The target is UPF0145 protein PGRAT_04235.

Target sequence: MIITTTSTIEGSPIRQYLGIATGEVIIGANVFRDFKASITDLVGGRSGAYEGKLQEARDTAFAEMTQKASGMGANMIVGVDIDYEVIRDGMLMVAVSGTAVIV

Starting minibinder: SELEEQLKIIRAILEFAKALERDEEELAEKIIEEVKEMNEDEVEEAKELMEEIQEAFEGKSPGERRPFLRSLFRQIMEALEILELLLRNQ

Predicted starting complex, target first:
């Protein structure tokens, strides 16, 4: 599956528009508390699991969007956008969206 | 605000980590002392955390220090990125 922020890719004309595909993940909690836990693990000789929290959220949101687009029969997603929204104190939503197409 | 105080604390920990990397032990200790002048909620925890980082760093051989610092900086930078996103999108 090809994913792009542009509305098209030169040399790959859109033959069919299938619809909107999205993915969302919420990460939350006290950032310092999560950081402290990660550093405590690092100091104790364990791997730094905290380092993947934001990237893991992005990867999960993209995977969800891709699965929805694939379920529509898409081979490409165009106009992809990533957005960050505070839902409430200490909760950040990572949201991705795009248009599922056939090229 | 609470997010701004967390940001100040984690930036101080970044400067502390840089001081460890440069072998500037006196600067690292000074930064620990200066953190107590920040907002109250997480100051003692931050101070204790930096002391634990310093002890762990000092207990490592030179070859072990580089990957330790790399992991430490990675964690600091991710925490800063999350805080900046939270502050920007309030």
């Amino acid at each position: 599956m090809i994913i792009t922020t542009t509305s098209t890719i030169e040399g790959s004309p859109i033959r069919q528009y299938l619809g909107i595909a999205t993915g969302e993940v919420i990460i939350g909690a006290n950032v310092f508390r999560d950081f402290k836990a990660s550093i405590t693990d690092l100091v104790g000789g364990r791997s730094g699991a905290y380092e993947g929290k934001l990237q893991e959220a992005r990867d999960t949101a993209f995977a969800e969007m891709t699965q929805k687009a694939s379920g529509m029969g898409a081979n490409m997603i165009v106009g992809v956008d990533i957005d960050y929204e505070v839902i409430r104190d200490g909760m950040l939503m990572v949201a991705v969206s795009g248009t599922a197409v056939i090229v | 605000s609470e997010l701004e105080e967390q940001l100040k604390i984690i930036r101080a920990i970044l400067e502390f980590a840089k001081a460890l990397e440069r072998d500037e032990e006196e600067l690292a200790e000074k930064i620990i002392e200066e953190v107590k002048e920040m907002n109250e909620d997480e100051v003692e925890e931050a101070k204790e955390l930096m002391e634990e980082i310093q002890e762990a760093f000092e207990g490592k051989s030179p070859g072990e220090r580089r990957p330790f610092l790399r992991s430490l900086f990675r964690q600091i930078m991710e925490a800063l990125e999350i805080l900046e996103l939270l502050l920007r999108n309030q």

All structures and binding effects described here are model predictions, and experiments might show something different.

## Variant 1

With p.Glu45Asp + p.Leu49Arg + p.Phe68Tyr + p.Gln90Asn, the binder was expected to be about as strong as the starting design, which was retained. Asp45 kept the salt bridge to the target's Lys36 but lost Phe32. Arg49 still lay against the target's Lys36 and Ile39, though no longer Phe35. New contacts elsewhere may have offset these losses.

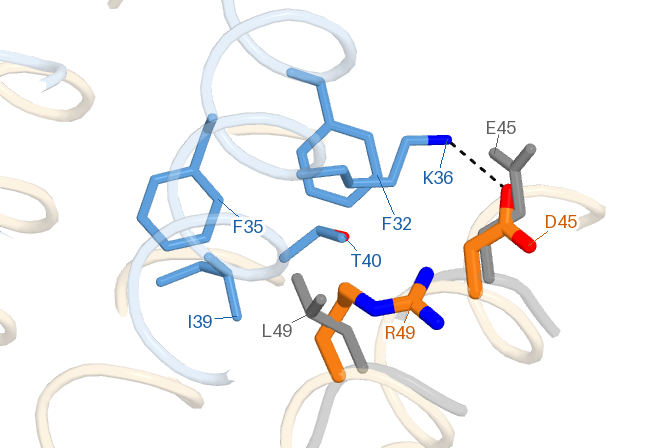
The p.Leu49Arg and p.Glu45Asp edits near target Phe32, Phe35, Lys36 and Ile39, with old side chains gray, new ones orange and target residues blue. The close-ups each come from a single predicted structure, whose polar contacts are dashed; the text follows the consensus of the predictions, so the two can differ.

## Variant 2

The edits p.Gln6Glu + p.Ile10Phe + p.Glu42Tyr were expected to make a stronger binder, and all were carried forward. In the binder's first helix, Phe10 reached the target's Val31 as well as Phe32 and Phe35, while Glu6 preserved a hydrogen bond to the Phe32 backbone. Tyr42, in the third helix, replaced a charged neighbor of target Phe32 with a ring. Aromatic side chains plausibly suited this hydrophobic patch, though no edit was tested alone.

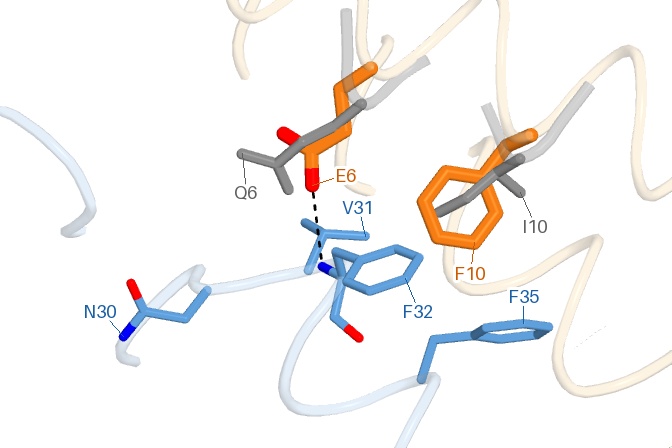
The p.Ile10Phe and p.Gln6Glu edits beside target Val31, Phe32 and Phe35.

## Variant 3

Next came p.Glu52Asp + p.Leu72Phe + p.Glu81Met + p.Asn89Gly, expected to be a weaker binder than the best design so far. Phe72 made fuller contact with the target's Ile39 and Leu42. However, Met81 could not form the salt bridge to target Arg58, and Gly89 lost target Tyr84, which may have outweighed the added packing.

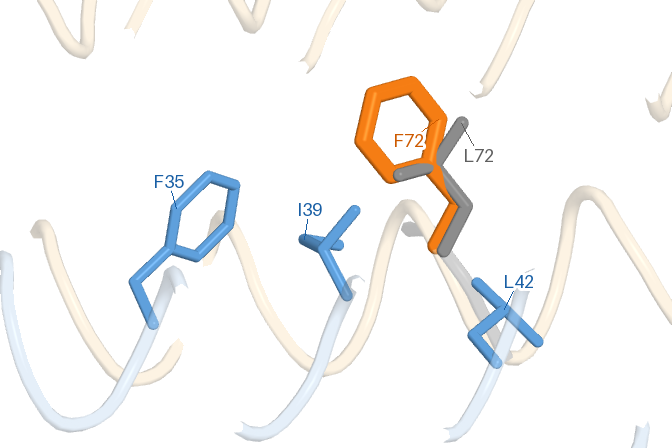
The p.Leu72Phe edit with target Phe35, Ile39 and Leu42.

## Variant 4

A weaker binder was expected from p.Phe68Leu + p.Gln75Trp + p.Leu85Val. Trp75, in the fourth helix, extended to the target's Gly52 and Lys53, but the binder shifted position and lost the salt bridge to target Lys36. The bulky ring may have been hard to accommodate. The shorter Val85 also fell away from target Leu54 and Tyr84.

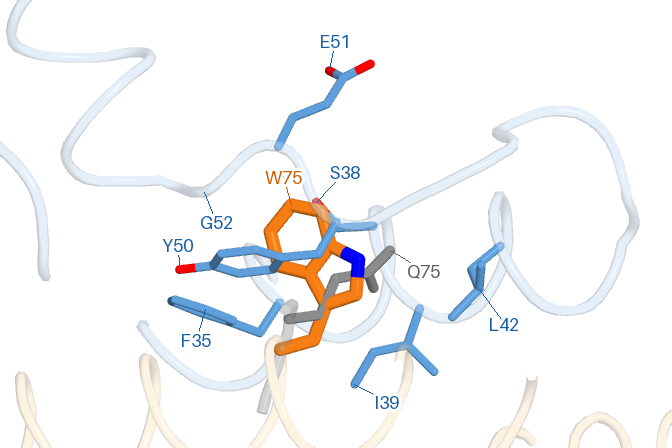
The p.Gln75Trp edit among target Phe35, Ser38, Ile39, Tyr50 and Gly52.

## Variant 5

The combination p.Phe10Asp + p.Glu52Lys + p.Ile76Leu was expected to be a much weaker binder. Asp10 gave up the target's Val31 and Phe32 and only grazed Phe35, whereas the other edited positions kept their contacts. Putting a small, charged group beside a hydrophobic patch was the likeliest cause.

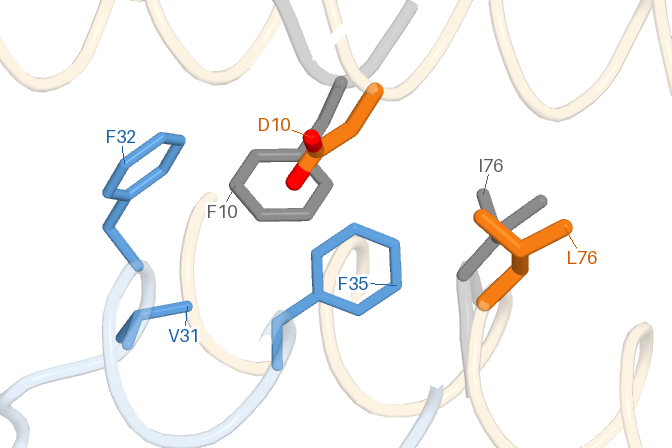
The p.Phe10Asp and p.Ile76Leu edits near target Val31, Phe32 and Phe35.

## Variant 6

With p.Arg74Ala + p.Gln75Ile + p.Ala79Lys + p.Leu85Ile, the design was expected to be a stronger binder, and it became the best design so far. All these edits lay in the fourth helix. Ala74 settled against the target's Tyr50, Ile75 added Leu42 to the contacts glutamine had made, and Ile85 picked up Leu92.

Where Ala79 had hardly reached the target, Lys79 stretched along Val31, Asp34 and Phe35 and hydrogen-bonded to Tyr50. Fuller coverage of this largely nonpolar surface probably helped, but the credit could not be divided among the edits.

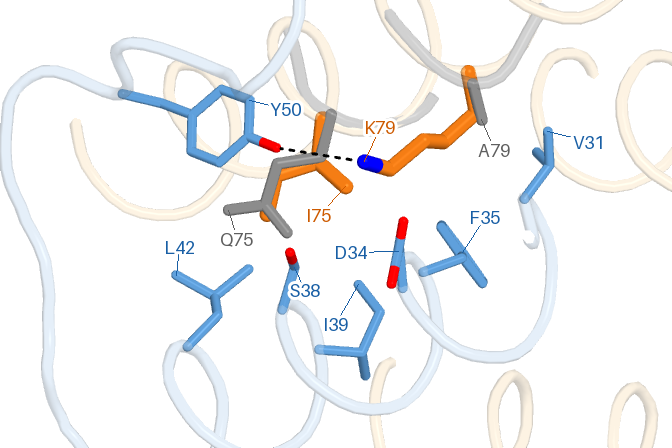
The p.Gln75Ile and p.Ala79Lys edits with target Val31, Asp34, Phe35, Leu42 and Tyr50.

## Variant 7

The expected strength of p.Tyr42Phe + p.Glu52Asp + p.Phe68Ile was about level with the best design so far, so these edits were not kept. The binder's Phe42 still met target Phe32, and Ile68 still met target Leu42. Neither the hydroxyl at position 42 nor the ring at 68 appeared essential.

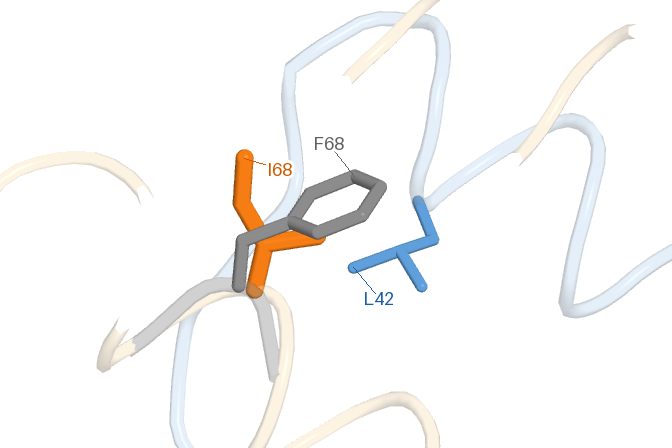
The p.Phe68Ile edit beside target Leu42.

## Variant 8

Combining p.Phe10His + p.Tyr42Ala + p.Glu52Asp + p.Ile85Val was expected to give a far weaker binder. The more polar His10 lost the target's Val31, Ala42 no longer reached Phe32, and Val85 dropped Leu54 and Leu92. Hydrophobic contact thinned in separate parts of the interface, and the losses probably added up.

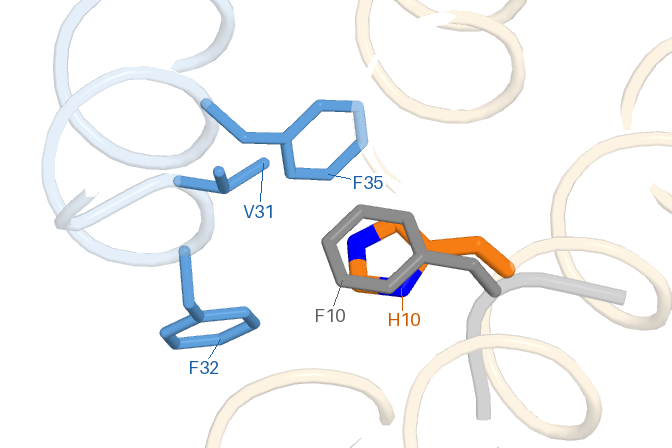
The p.Phe10His edit facing target Val31, Phe32 and Phe35.

## Variant 9

The variant p.Glu6Pro + p.Tyr42His + p.Ala74Trp + p.Glu78Asp was expected to be a weaker binder. Pro6 lost the hydrogen bond to the target's Phe32 backbone. Asp78 still bonded to the backbone of target Lys53 and Leu54 but, being shorter than glutamate, lost its hold on Tyr50. Despite its size, Trp74 found no partner beyond that same tyrosine.

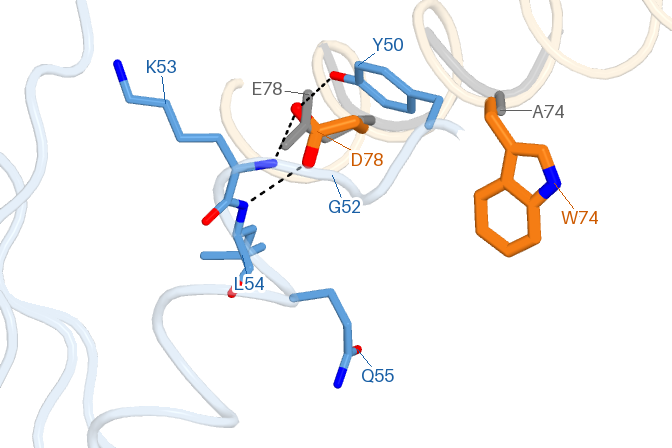
The p.Glu78Asp and p.Ala74Trp edits near target Tyr50, Gly52, Lys53 and Leu54.

## Variant 10

For p.Leu49His + p.Glu81Trp + p.Ile85Tyr, the expectation was a much weaker binder. His49 lost the target's Phe32 and Ile39. Tyr85 gained a hydrogen bond to the backbone of target Tyr84 but left Leu54. The salt bridges to target Arg58 and Lys36 both disappeared, and the new aromatic contacts apparently did not compensate.

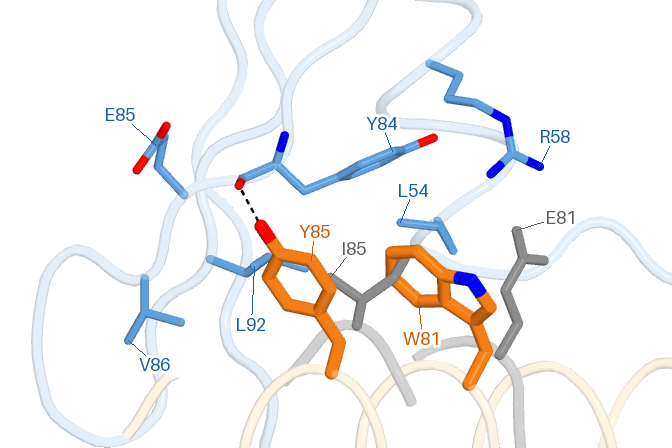
The p.Ile85Tyr and p.Glu81Trp edits with target Leu54, Arg58, Tyr84 and Leu92.

## Variant 11

Together, p.Phe10Ala + p.Lys79Ser + p.Glu81Phe were expected to make a far weaker binder. Ala10 and Ser79 each retained only the target's Phe35, leaving Val31 less covered. Phe81 reached target Tyr84 at the expense of the Arg58 salt bridge. Any of these losses could have contributed.

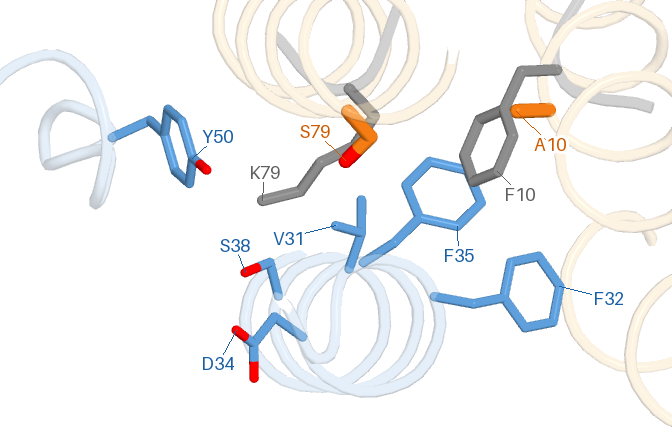
The p.Lys79Ser and p.Phe10Ala edits around target Val31, Phe32, Asp34, Phe35 and Tyr50.

## Variant 12

With p.Tyr42Phe + p.Glu45Arg + p.Phe68Trp + p.Ala74Val, a weaker binder was expected. Arg45 still touched the target's Phe32, but reversing the charge removed the salt bridge to Lys36. That was a plausible cause, since the other edits preserved their contacts and Trp68 even added a hydrogen bond to the backbone of target Leu42.

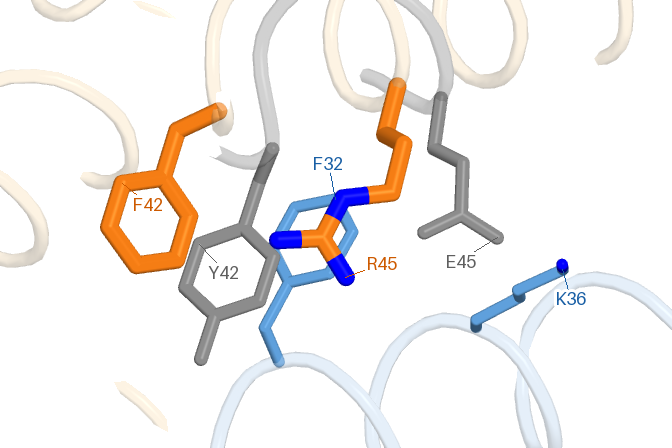
The p.Glu45Arg and p.Tyr42Phe edits beside target Phe32 and Lys36.

## Variant 13

The set p.Ala46Ile + p.Ile53Asp + p.Ile75Val was expected to be a much weaker binder. The complex could not be modelled reliably, so its contacts were unknown. Previously, Ala46 had sat against the target's Phe32, and both isoleucines against Ile39. Crowding at position 46, a buried charge at 53 or reduced packing at 75 were all possible explanations.

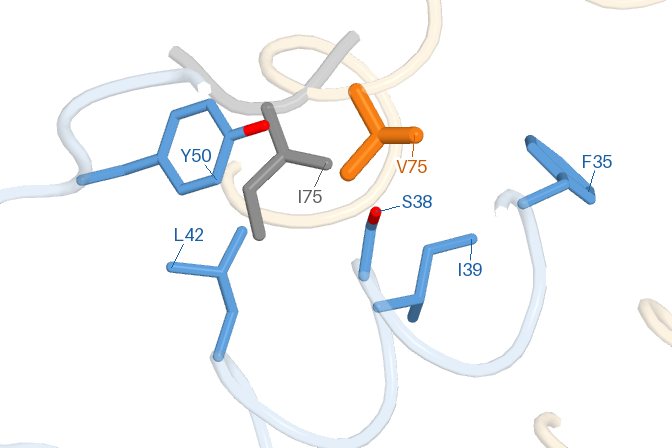
The p.Ile75Val edit with target Phe35, Ser38, Ile39, Leu42 and Tyr50.

## Variant 14

A far weaker binder was expected from p.Ala56Phe + p.Lys79Ala + p.Glu81Tyr + p.Leu86His. His86 spread onto the target's Gly90, Met91 and Leu92, while Phe56 stayed on Val43. Those contacts seemingly counted for less than the losses: Ala79 kept only target Phe35, and the salt bridges to target Arg58 and Lys36 were gone.

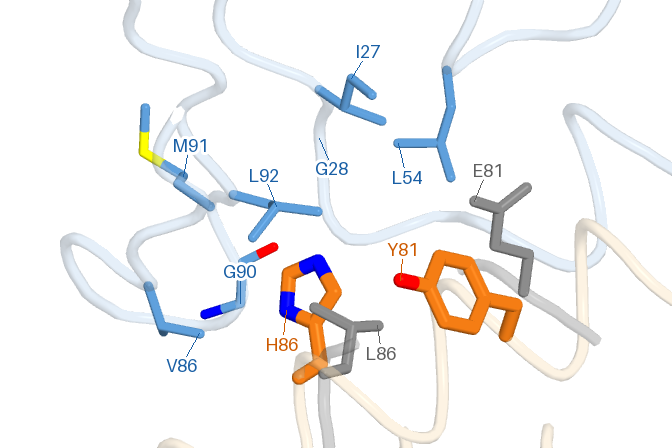
The p.Leu86His and p.Glu81Tyr edits near target Leu54, Gly90, Met91 and Leu92.

## Variant 15

The edits p.Glu78Phe + p.Lys79Leu + p.Asn89Thr were expected to yield a much weaker binder. Phe78 touched the target's Tyr50 but could not replace glutamate's hydrogen bonds to that residue and to the Lys53 and Leu54 backbone. Leu79 preserved lysine's packing, though not its hydrogen bond. Losing this polar network probably did the damage.

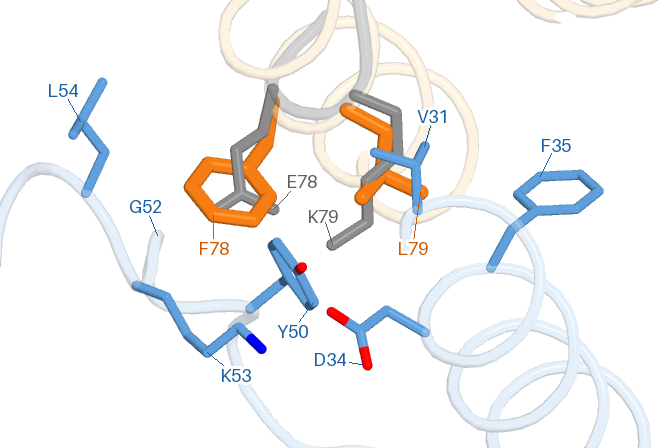
The p.Glu78Phe and p.Lys79Leu edits with target Asp34, Tyr50, Lys53 and Leu54.

## Variant 16

The design carrying p.Leu49Asn + p.Lys79Glu + p.Leu86Gln + p.Asn89His was expected to be a weaker binder. Glu79 brought a negative charge close to the target's Asp34, likely causing repulsion. Asn49 retained only target Phe35, and Gln86 loosened from target Ala29. His89 did add a hydrogen bond to the backbone of target Tyr84.

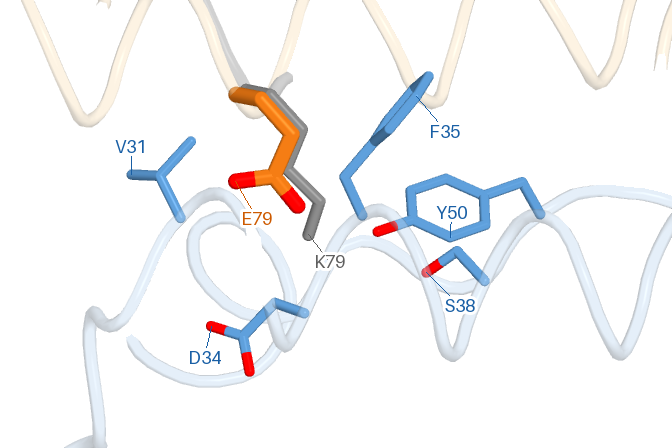
The p.Lys79Glu edit beside target Val31, Asp34, Phe35 and Tyr50.

## Variant 17

With p.Glu24Asp + p.Glu52Met + p.Pro67Glu + p.Lys79Met, the binder was expected to be neither stronger nor weaker, and the best design so far stood. Positions 24 and 67 stayed off the interface. Met79 covered the target's Val31, Asp34 and Phe35 without bonding to Tyr50. Reach may therefore have mattered more than positive charge, although Met52's new contact with target Val43 could have masked a loss.

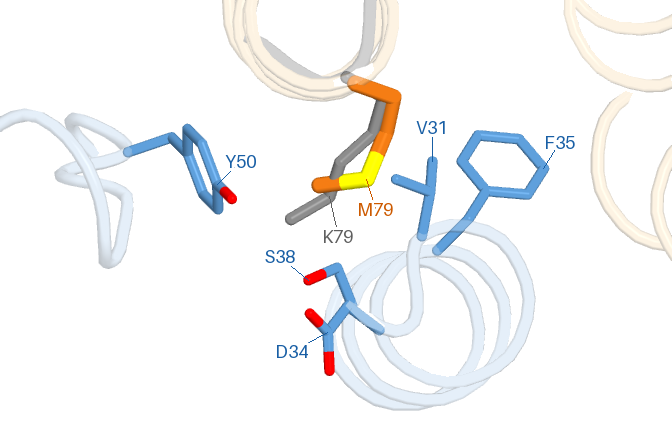
The p.Lys79Met edit along target Val31, Asp34, Phe35 and Tyr50.

## What the predictions favor

The best design overall was variant 6, carrying p.Gln6Glu + p.Ile10Phe + p.Glu42Tyr + p.Arg74Ala + p.Gln75Ile + p.Ala79Lys + p.Leu85Ile. It was expected to be a much stronger binder than the start, and its interface was modelled with confidence.

Final sequence: SELEEELKIFRAILEFAKALERDEEELAEKIIEEVKEMNEDYVEEAKELMEEIQEAFEGKSPGERRPFLRSLFAIIMEKLEILEILLRNQ

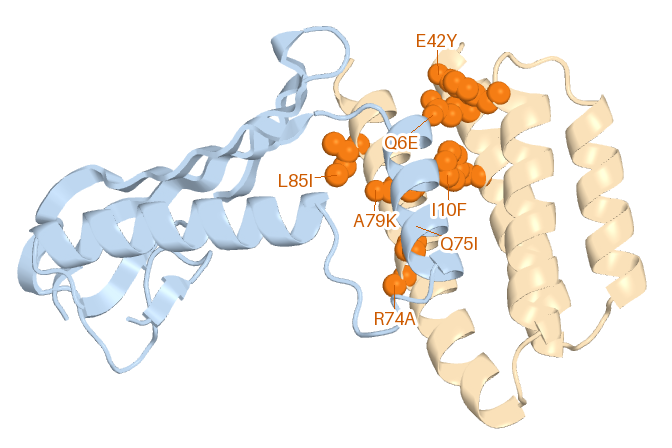
The final complex, with the target pale blue, the binder pale orange and side chains that differ from the start as orange spheres.

The predictions favored hydrophobic cover for the target's Val31, Phe32, Phe35 and Ile39, supplied by the binder's Phe10, an aromatic ring at 42, Leu49, Ile53 and Ile75. They also favored a long side chain such as lysine or methionine at binder position 79, and isoleucine at 85 against target Leu54, Tyr84 and Leu92.

Around this core, the favored pattern was acidic: the binder's Glu78 hydrogen-bonding to target Tyr50 and the Lys53 and Leu54 backbone, Glu81 pairing with target Arg58, and an acid at binder position 45 facing target Lys36. Binder positions 52 and 68 appeared more tolerant.

Because edits always came in groups, the warnings are inferences. The predictions argued against small or polar residues at binder position 10, tryptophan at 75, a short or acidic side chain at 79, valine at 85, and trading the acids at 45, 78 or 81 for extra bulk.